Client: My target is a dUTPase from Lactobacillales, possibly just one domain of it, and I have a 76-residue minibinder against it.

The target sequence is: MKLTNTLHLVEHYNRLYGFDLLDAYDHCVLVLTKFALLNRVQNQEPCQVKLALADAYMACVMMADSYARCANLRPDSWDQLPSLDQAFTSLALDVSVDRDLGPAISDLVAHLWGIGEDLGYDLGQCLIERVAGLLDQEEMGYASMA

The starting binder is: SSWREKRRARRRRLLAEGFTDAEVDDLEAQLASIVAKHLAKHAEIFKNGGLDKATEAEVDTIVDLSKQYKAVRRKM

What is the site like?

Consultant: It is mostly helical. The binder's three helices meet hydrophobic target residues such as Tyr25, Val29, Leu32, Ala36 and Phe88, along with charged ones such as Asp23, Asp26, Arg40 and Asp98. The structures and binding changes I describe all come from a computational model's assessment of predicted interfaces, not from measurement.

Client: The first replacement is R4T. In the binder's first helix, Arg4 forms a salt bridge with the target's Asp98. What happens?

Consultant: The variant ranks worse than the start, and it has no reliable pose from which to read contacts. Threonine is short and uncharged, so it probably cannot stand in for arginine opposite that aspartate.

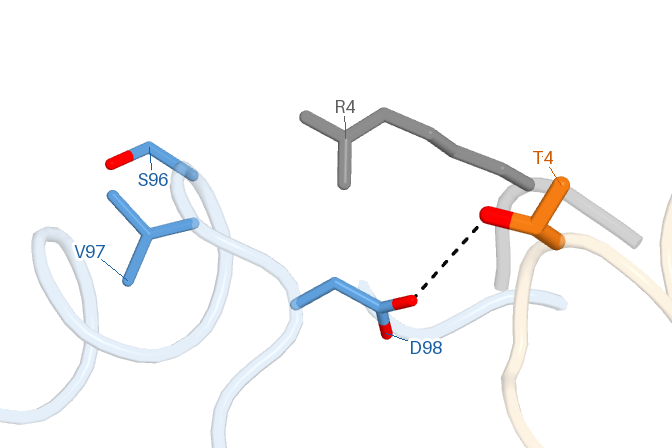
R4T near the target's Ser96, Val97 and Asp98, with the old side chain in gray, the new one in orange and target residues in blue. Dashes in these pictures mark polar contacts in a single prediction; a bond that most other predictions lack is treated as absent in the text.

Client: How about K6L? The binder's Lys6 hydrogen bonds to the backbone of the target's Asp20 and rests against its Tyr67.

Consultant: That is predicted to diminish binding, and the placement is again uncertain. Leucine could offer a greasy surface to the tyrosine, but its side chain cannot donate a hydrogen bond, which may be the cost. The start remains the best design so far.

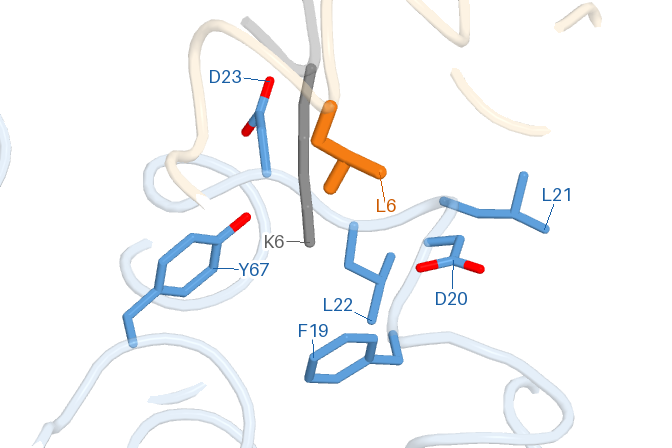
K6L with the target's Asp20, Tyr67 and nearby residues.

Client: In the binder's second helix, Val35 lies against the target's Tyr25. What does V35L do?

Consultant: It ranks better and becomes the best design so far. Leu35 keeps the tyrosine contact. Elsewhere, the binder's Arg7 and Arg73 settle against the target's Asp23 and Asp26, respectively, while the backbone of binder Glu56 loses a hydrogen bond to target Arg40. Leucine reaches farther than valine and suits a helix better, and either property could help.

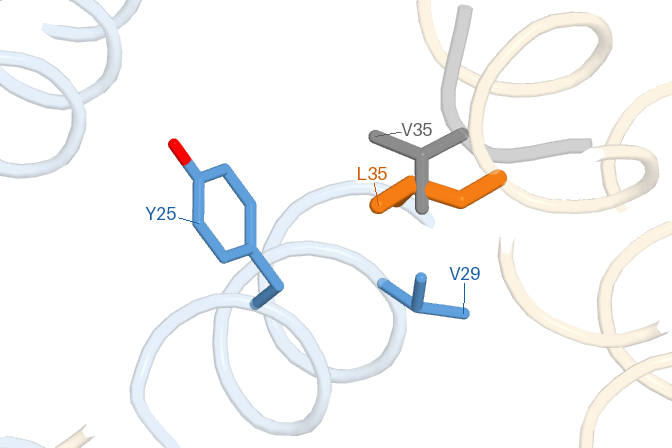
V35L beside the target's Tyr25 and Val29.

Client: Building on that, consider V59A. Val59, in the binder's third helix, sits against the target's Ala36 and Arg40.

Consultant: This is computed to be strongly unfavorable, and no dependable pose emerges. Alanine lacks valine's branches, so it likely leaves a gap between the two proteins. Valine stays.

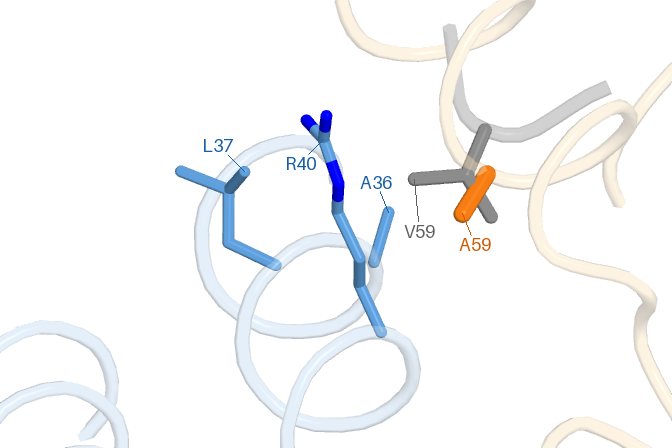
V59A among the target's Ala36, Leu37 and Arg40.

Client: Next door, the binder's Asp60 makes a salt bridge with that same Arg40. What about D60Y?

Consultant: The variant ranks far worse than the best design so far, and the model cannot place it with confidence. A bulky, neutral ring replaces a small carboxylate, presumably depriving the arginine of its charged partner.

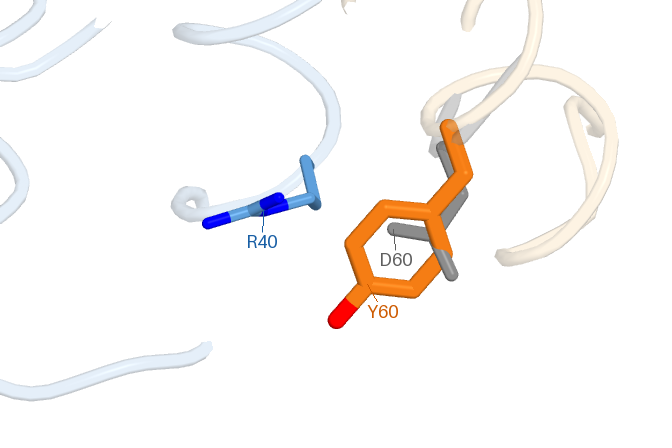
D60Y opposite the target's Arg40.

Client: Farther along the third helix, Arg73 leans on the target's Asp26 and forms a salt bridge with it. How does R73K fare?

Consultant: It is predicted to diminish binding sharply, with no trustworthy pose. Lysine keeps the positive charge, so charge alone seems insufficient here. The geometry of the hydrogen bonding may matter, but there are no reliable contacts to confirm that.

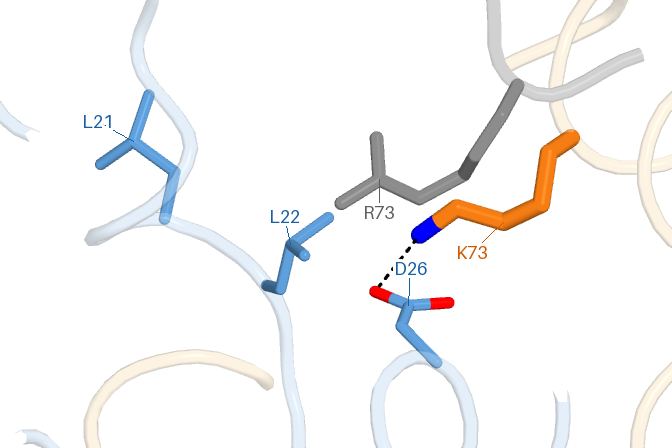
R73K near the target's Leu21, Leu22 and Asp26.

Client: Back in the binder's second helix, Phe46 contacts the target's Asp85 and Phe88. What follows from F46A?

Consultant: That ranks far better, so Ala46 joins Leu35 in the best design so far. Alanine still touches Asp85 but gives up Phe88, which the binder's loop residue Leu51 now meets. The binder's Lys6 also gains a hydrogen bond to target Tyr67, and the Glu56 backbone recovers its bond to target Arg40. My inference is that the large ring crowds this spot, and removing it lets the binder seat more comfortably.

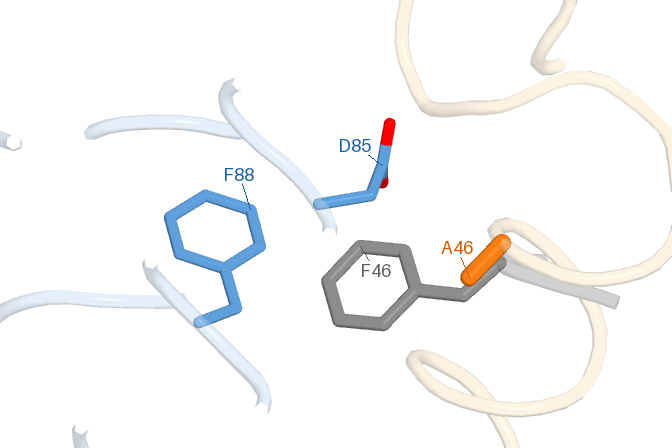
F46A beside the target's Asp85 and Phe88.

Client: On that design, take V59R, replacing the valine that meets the target's Ala36 and Arg40.

Consultant: It is computed to be highly unfavorable, and its pose is unresolved. Arginine would bring bulk and a positive charge close to the target's own Arg40. Taken with the alanine result, this suggests a snug space that suits a medium-sized hydrophobic side chain.

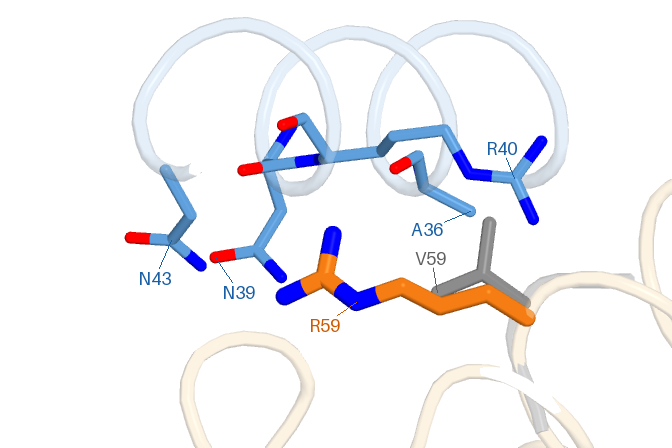
V59R, overlaid on the earlier design's pose, with the target's Ala36, Asn39, Arg40 and Asn43.

Client: And L35Q, where the binder's leucine rests on the target's Tyr25?

Consultant: Glutamine ranks worse, so leucine stays. Gln35 still touches Tyr25 and even reaches the target's Val29, but it probably pays for placing a polar amide against hydrophobic surfaces. Touching more residues does not necessarily improve a design.

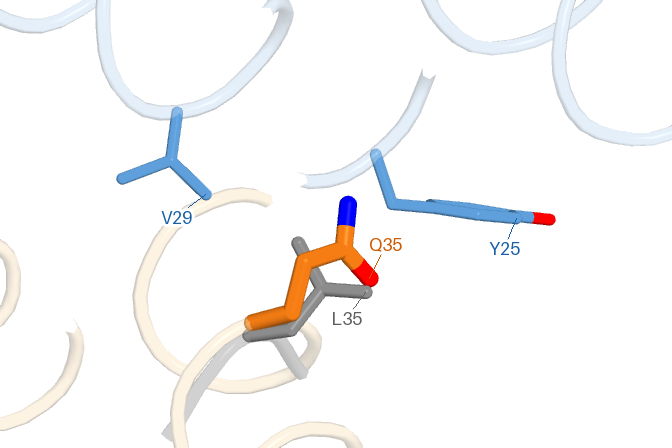
L35Q next to the target's Tyr25 and Val29.

Client: What about D60H, at the binder aspartate that pairs with the target's Arg40?

Consultant: The replacement is predicted to diminish binding greatly and is set aside. His60 only grazes Arg40. The binder's Glu56 forms a salt bridge with that arginine instead but loses its backbone hydrogen bond, and binder Arg7 stops packing against target Asp23. Histidine and tyrosine both lack a negative charge, which suggests that position 60 needs one, even with another acid nearby.

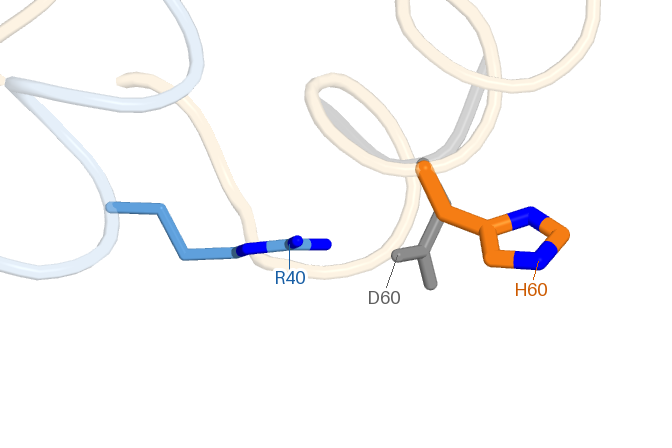
D60H facing the target's Arg40.

Client: This variant combines H38L and L39F in the binder's second helix. His38 lies against the target's Val29 and Leu32 and hydrogen bonds to its Thr33, while Leu39 only brushes the target's Leu32 and Ala92. What is the result?

Consultant: The pair is predicted to boost binding, and both replacements enter the best design so far. Leu38 keeps Val29 and Leu32 but drops the hydrogen bond. Phe39 nestles among the target's Tyr25, Cys28, Phe88 and Ala92.

Elsewhere, binder Trp3 gains packing with target Val95, and binder His42 both packs against and hydrogen bonds to target Asp85. Binder Leu51 loses packing with target Phe35 and Asn39, as does binder Arg7 with target Asp23. Fuller coverage of a hydrophobic patch is a plausible reason for the gain, but neither replacement appears alone, so the credit cannot be assigned to either.

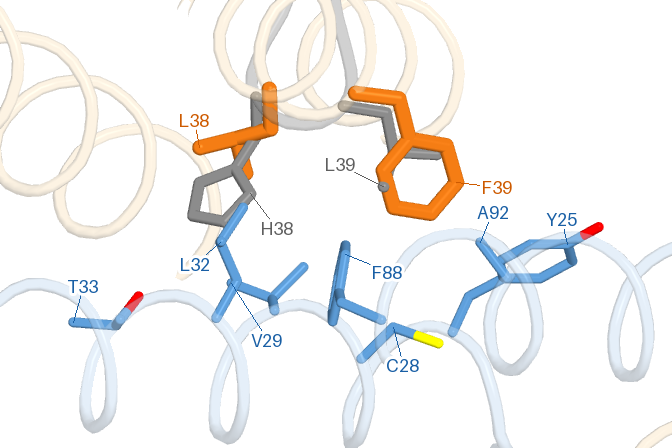
H38L and L39F with the target's Tyr25, Cys28, Val29, Leu32, Thr33, Phe88 and Ala92.

Client: What about R7Y together with R74Y? The binder's Arg7 has a salt bridge to the target's Asp23, and its Arg74 has no lasting contact with the target.

Consultant: They rank about level with the best design so far and are not kept. Tyr7 scarcely reaches Asp23, while Tyr74 meets the target's Tyr142, and the binder's Arg10 gains a salt bridge to target Asp26. The gains may offset the loss, or each may matter little.

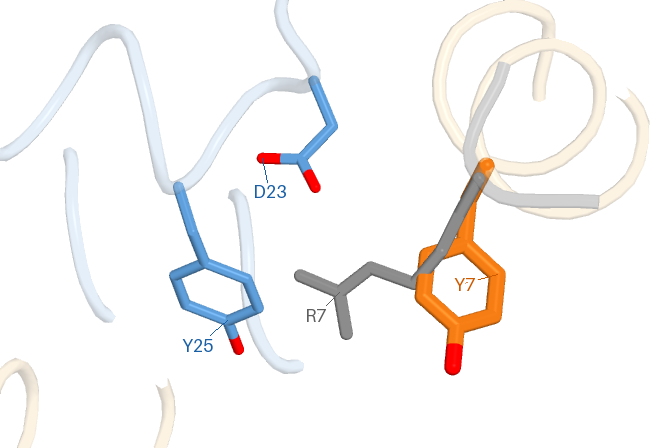
R7Y near the target's Asp23 and Tyr25.

Client: The binder's Leu38 now rests on the target's Val29 and Leu32. How does L38M compare?

Consultant: Predicted binding is essentially unchanged, and leucine stays. Methionine touches the same residues, probably because its flexible, nonpolar chain covers much the same surface.

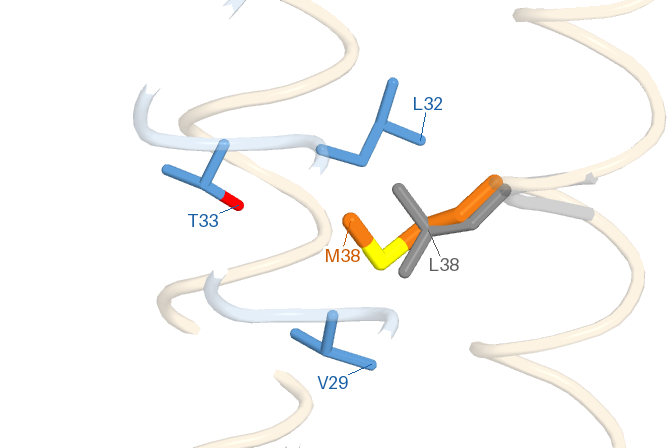
L38M beside the target's Val29, Leu32 and Thr33.

Client: Take R73N, at the binder arginine that packs against and pairs with the target's Asp26.

Consultant: It is computed to be roughly neutral, so arginine is retained. Asn73 hydrogen bonds to Asp26, and the binder's Arg10 loses a salt bridge to target Asp23. Evidently the prediction does not require a positive charge at 73. Arginine and asparagine both donate hydrogen bonds from flat groups, unlike lysine, but the contacts do not really explain why lysine fares so poorly.

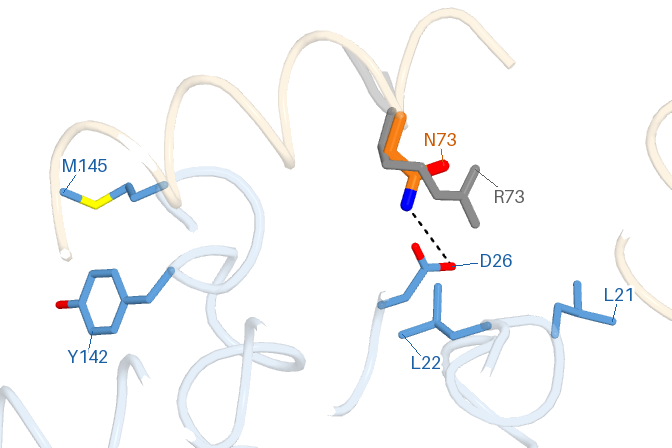
R73N with the target's Asp26 and surrounding Leu21, Leu22, Tyr142 and Met145.

Client: And L38I, again replacing the leucine against the target's Val29 and Leu32?

Consultant: The ranking hardly moves, and the replacement is not adopted. Ile38 keeps Val29 but loses Leu32. With leucine, methionine and isoleucine all comparable, this position seems tolerant of different hydrophobic shapes.

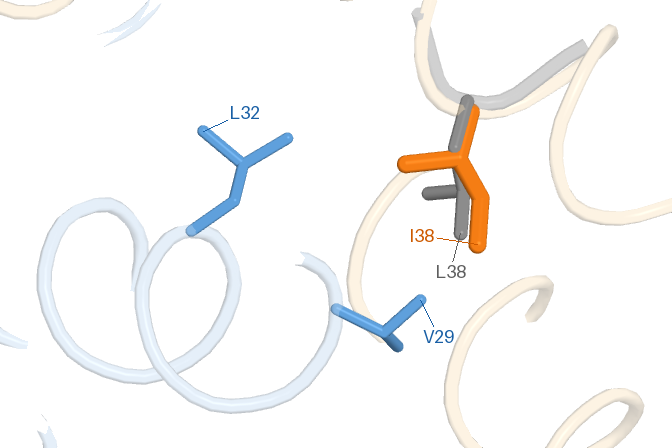
L38I near the target's Val29 and Leu32.

Client: In the binder's third helix, Ile62 now contacts the target's Leu32 and Ala36. What does I62V do?

Consultant: It makes little predicted difference, so isoleucine remains. Valine preserves those contacts, suggesting that isoleucine's extra carbon contributes little.

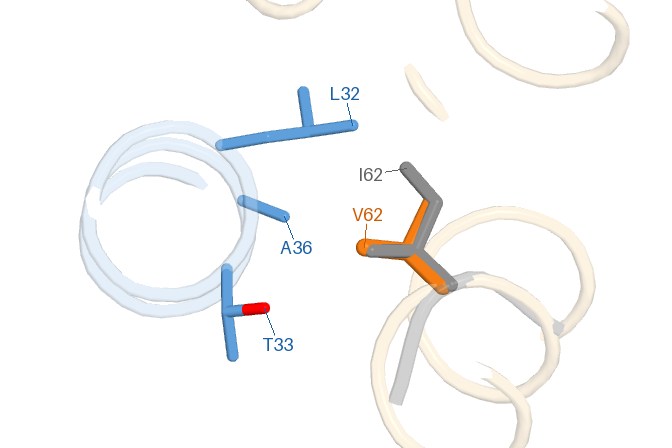
I62V with the target's Leu32, Thr33 and Ala36.

Client: Which design comes out best overall?

Consultant: The one carrying V35L, H38L, L39F and F46A, all in the second helix. It ranks far better than the start, and its interface is predicted with confidence.

Its sequence is: SSWREKRRARRRRLLAEGFTDAEVDDLEAQLASILAKLFAKHAEIAKNGGLDKATEAEVDTIVDLSKQYKAVRRKM

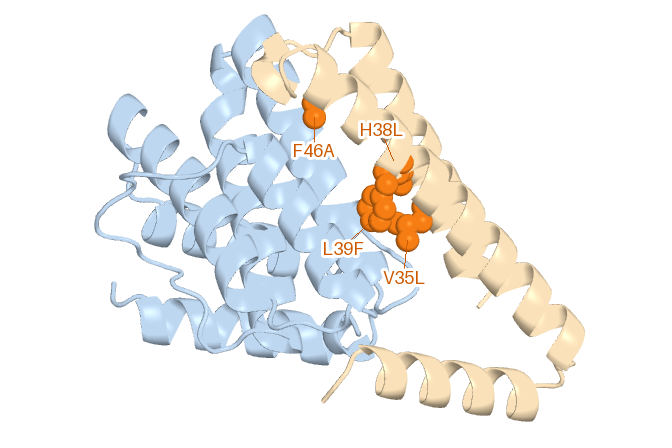
The whole final complex, with the target in pale blue, the binder in pale orange and side chains that differ from the start as orange spheres.

Client: So what does this target want from a binder?

Consultant: The predictions favor a well-fitted hydrophobic center with polar anchors around it. In the binder's second helix, that means leucine at 35 against the target's Tyr25, and a nonpolar chain at 38 paired with phenylalanine at 39, covering the patch from Val29 and Leu32 to Phe88. Position 46 does better small. In the third helix, valine suits 59, and either isoleucine or valine serves at 62, both facing the target's Ala36.

The favored anchors are binder Asp60 with target Arg40, Arg4 with target Asp98, Lys6 with the target's Asp20 backbone, and arginine or asparagine at 73 with target Asp26. Binder Trp3, His42, Ser66 and Tyr69 also sit in the modelled interface, though no variant tests them.

The predictions argue against glutamine at 35, a large ring at 46, alanine or arginine at 59, a neutral ring at 60, lysine at 73, and giving up the long, positively charged side chains at 4 and 6.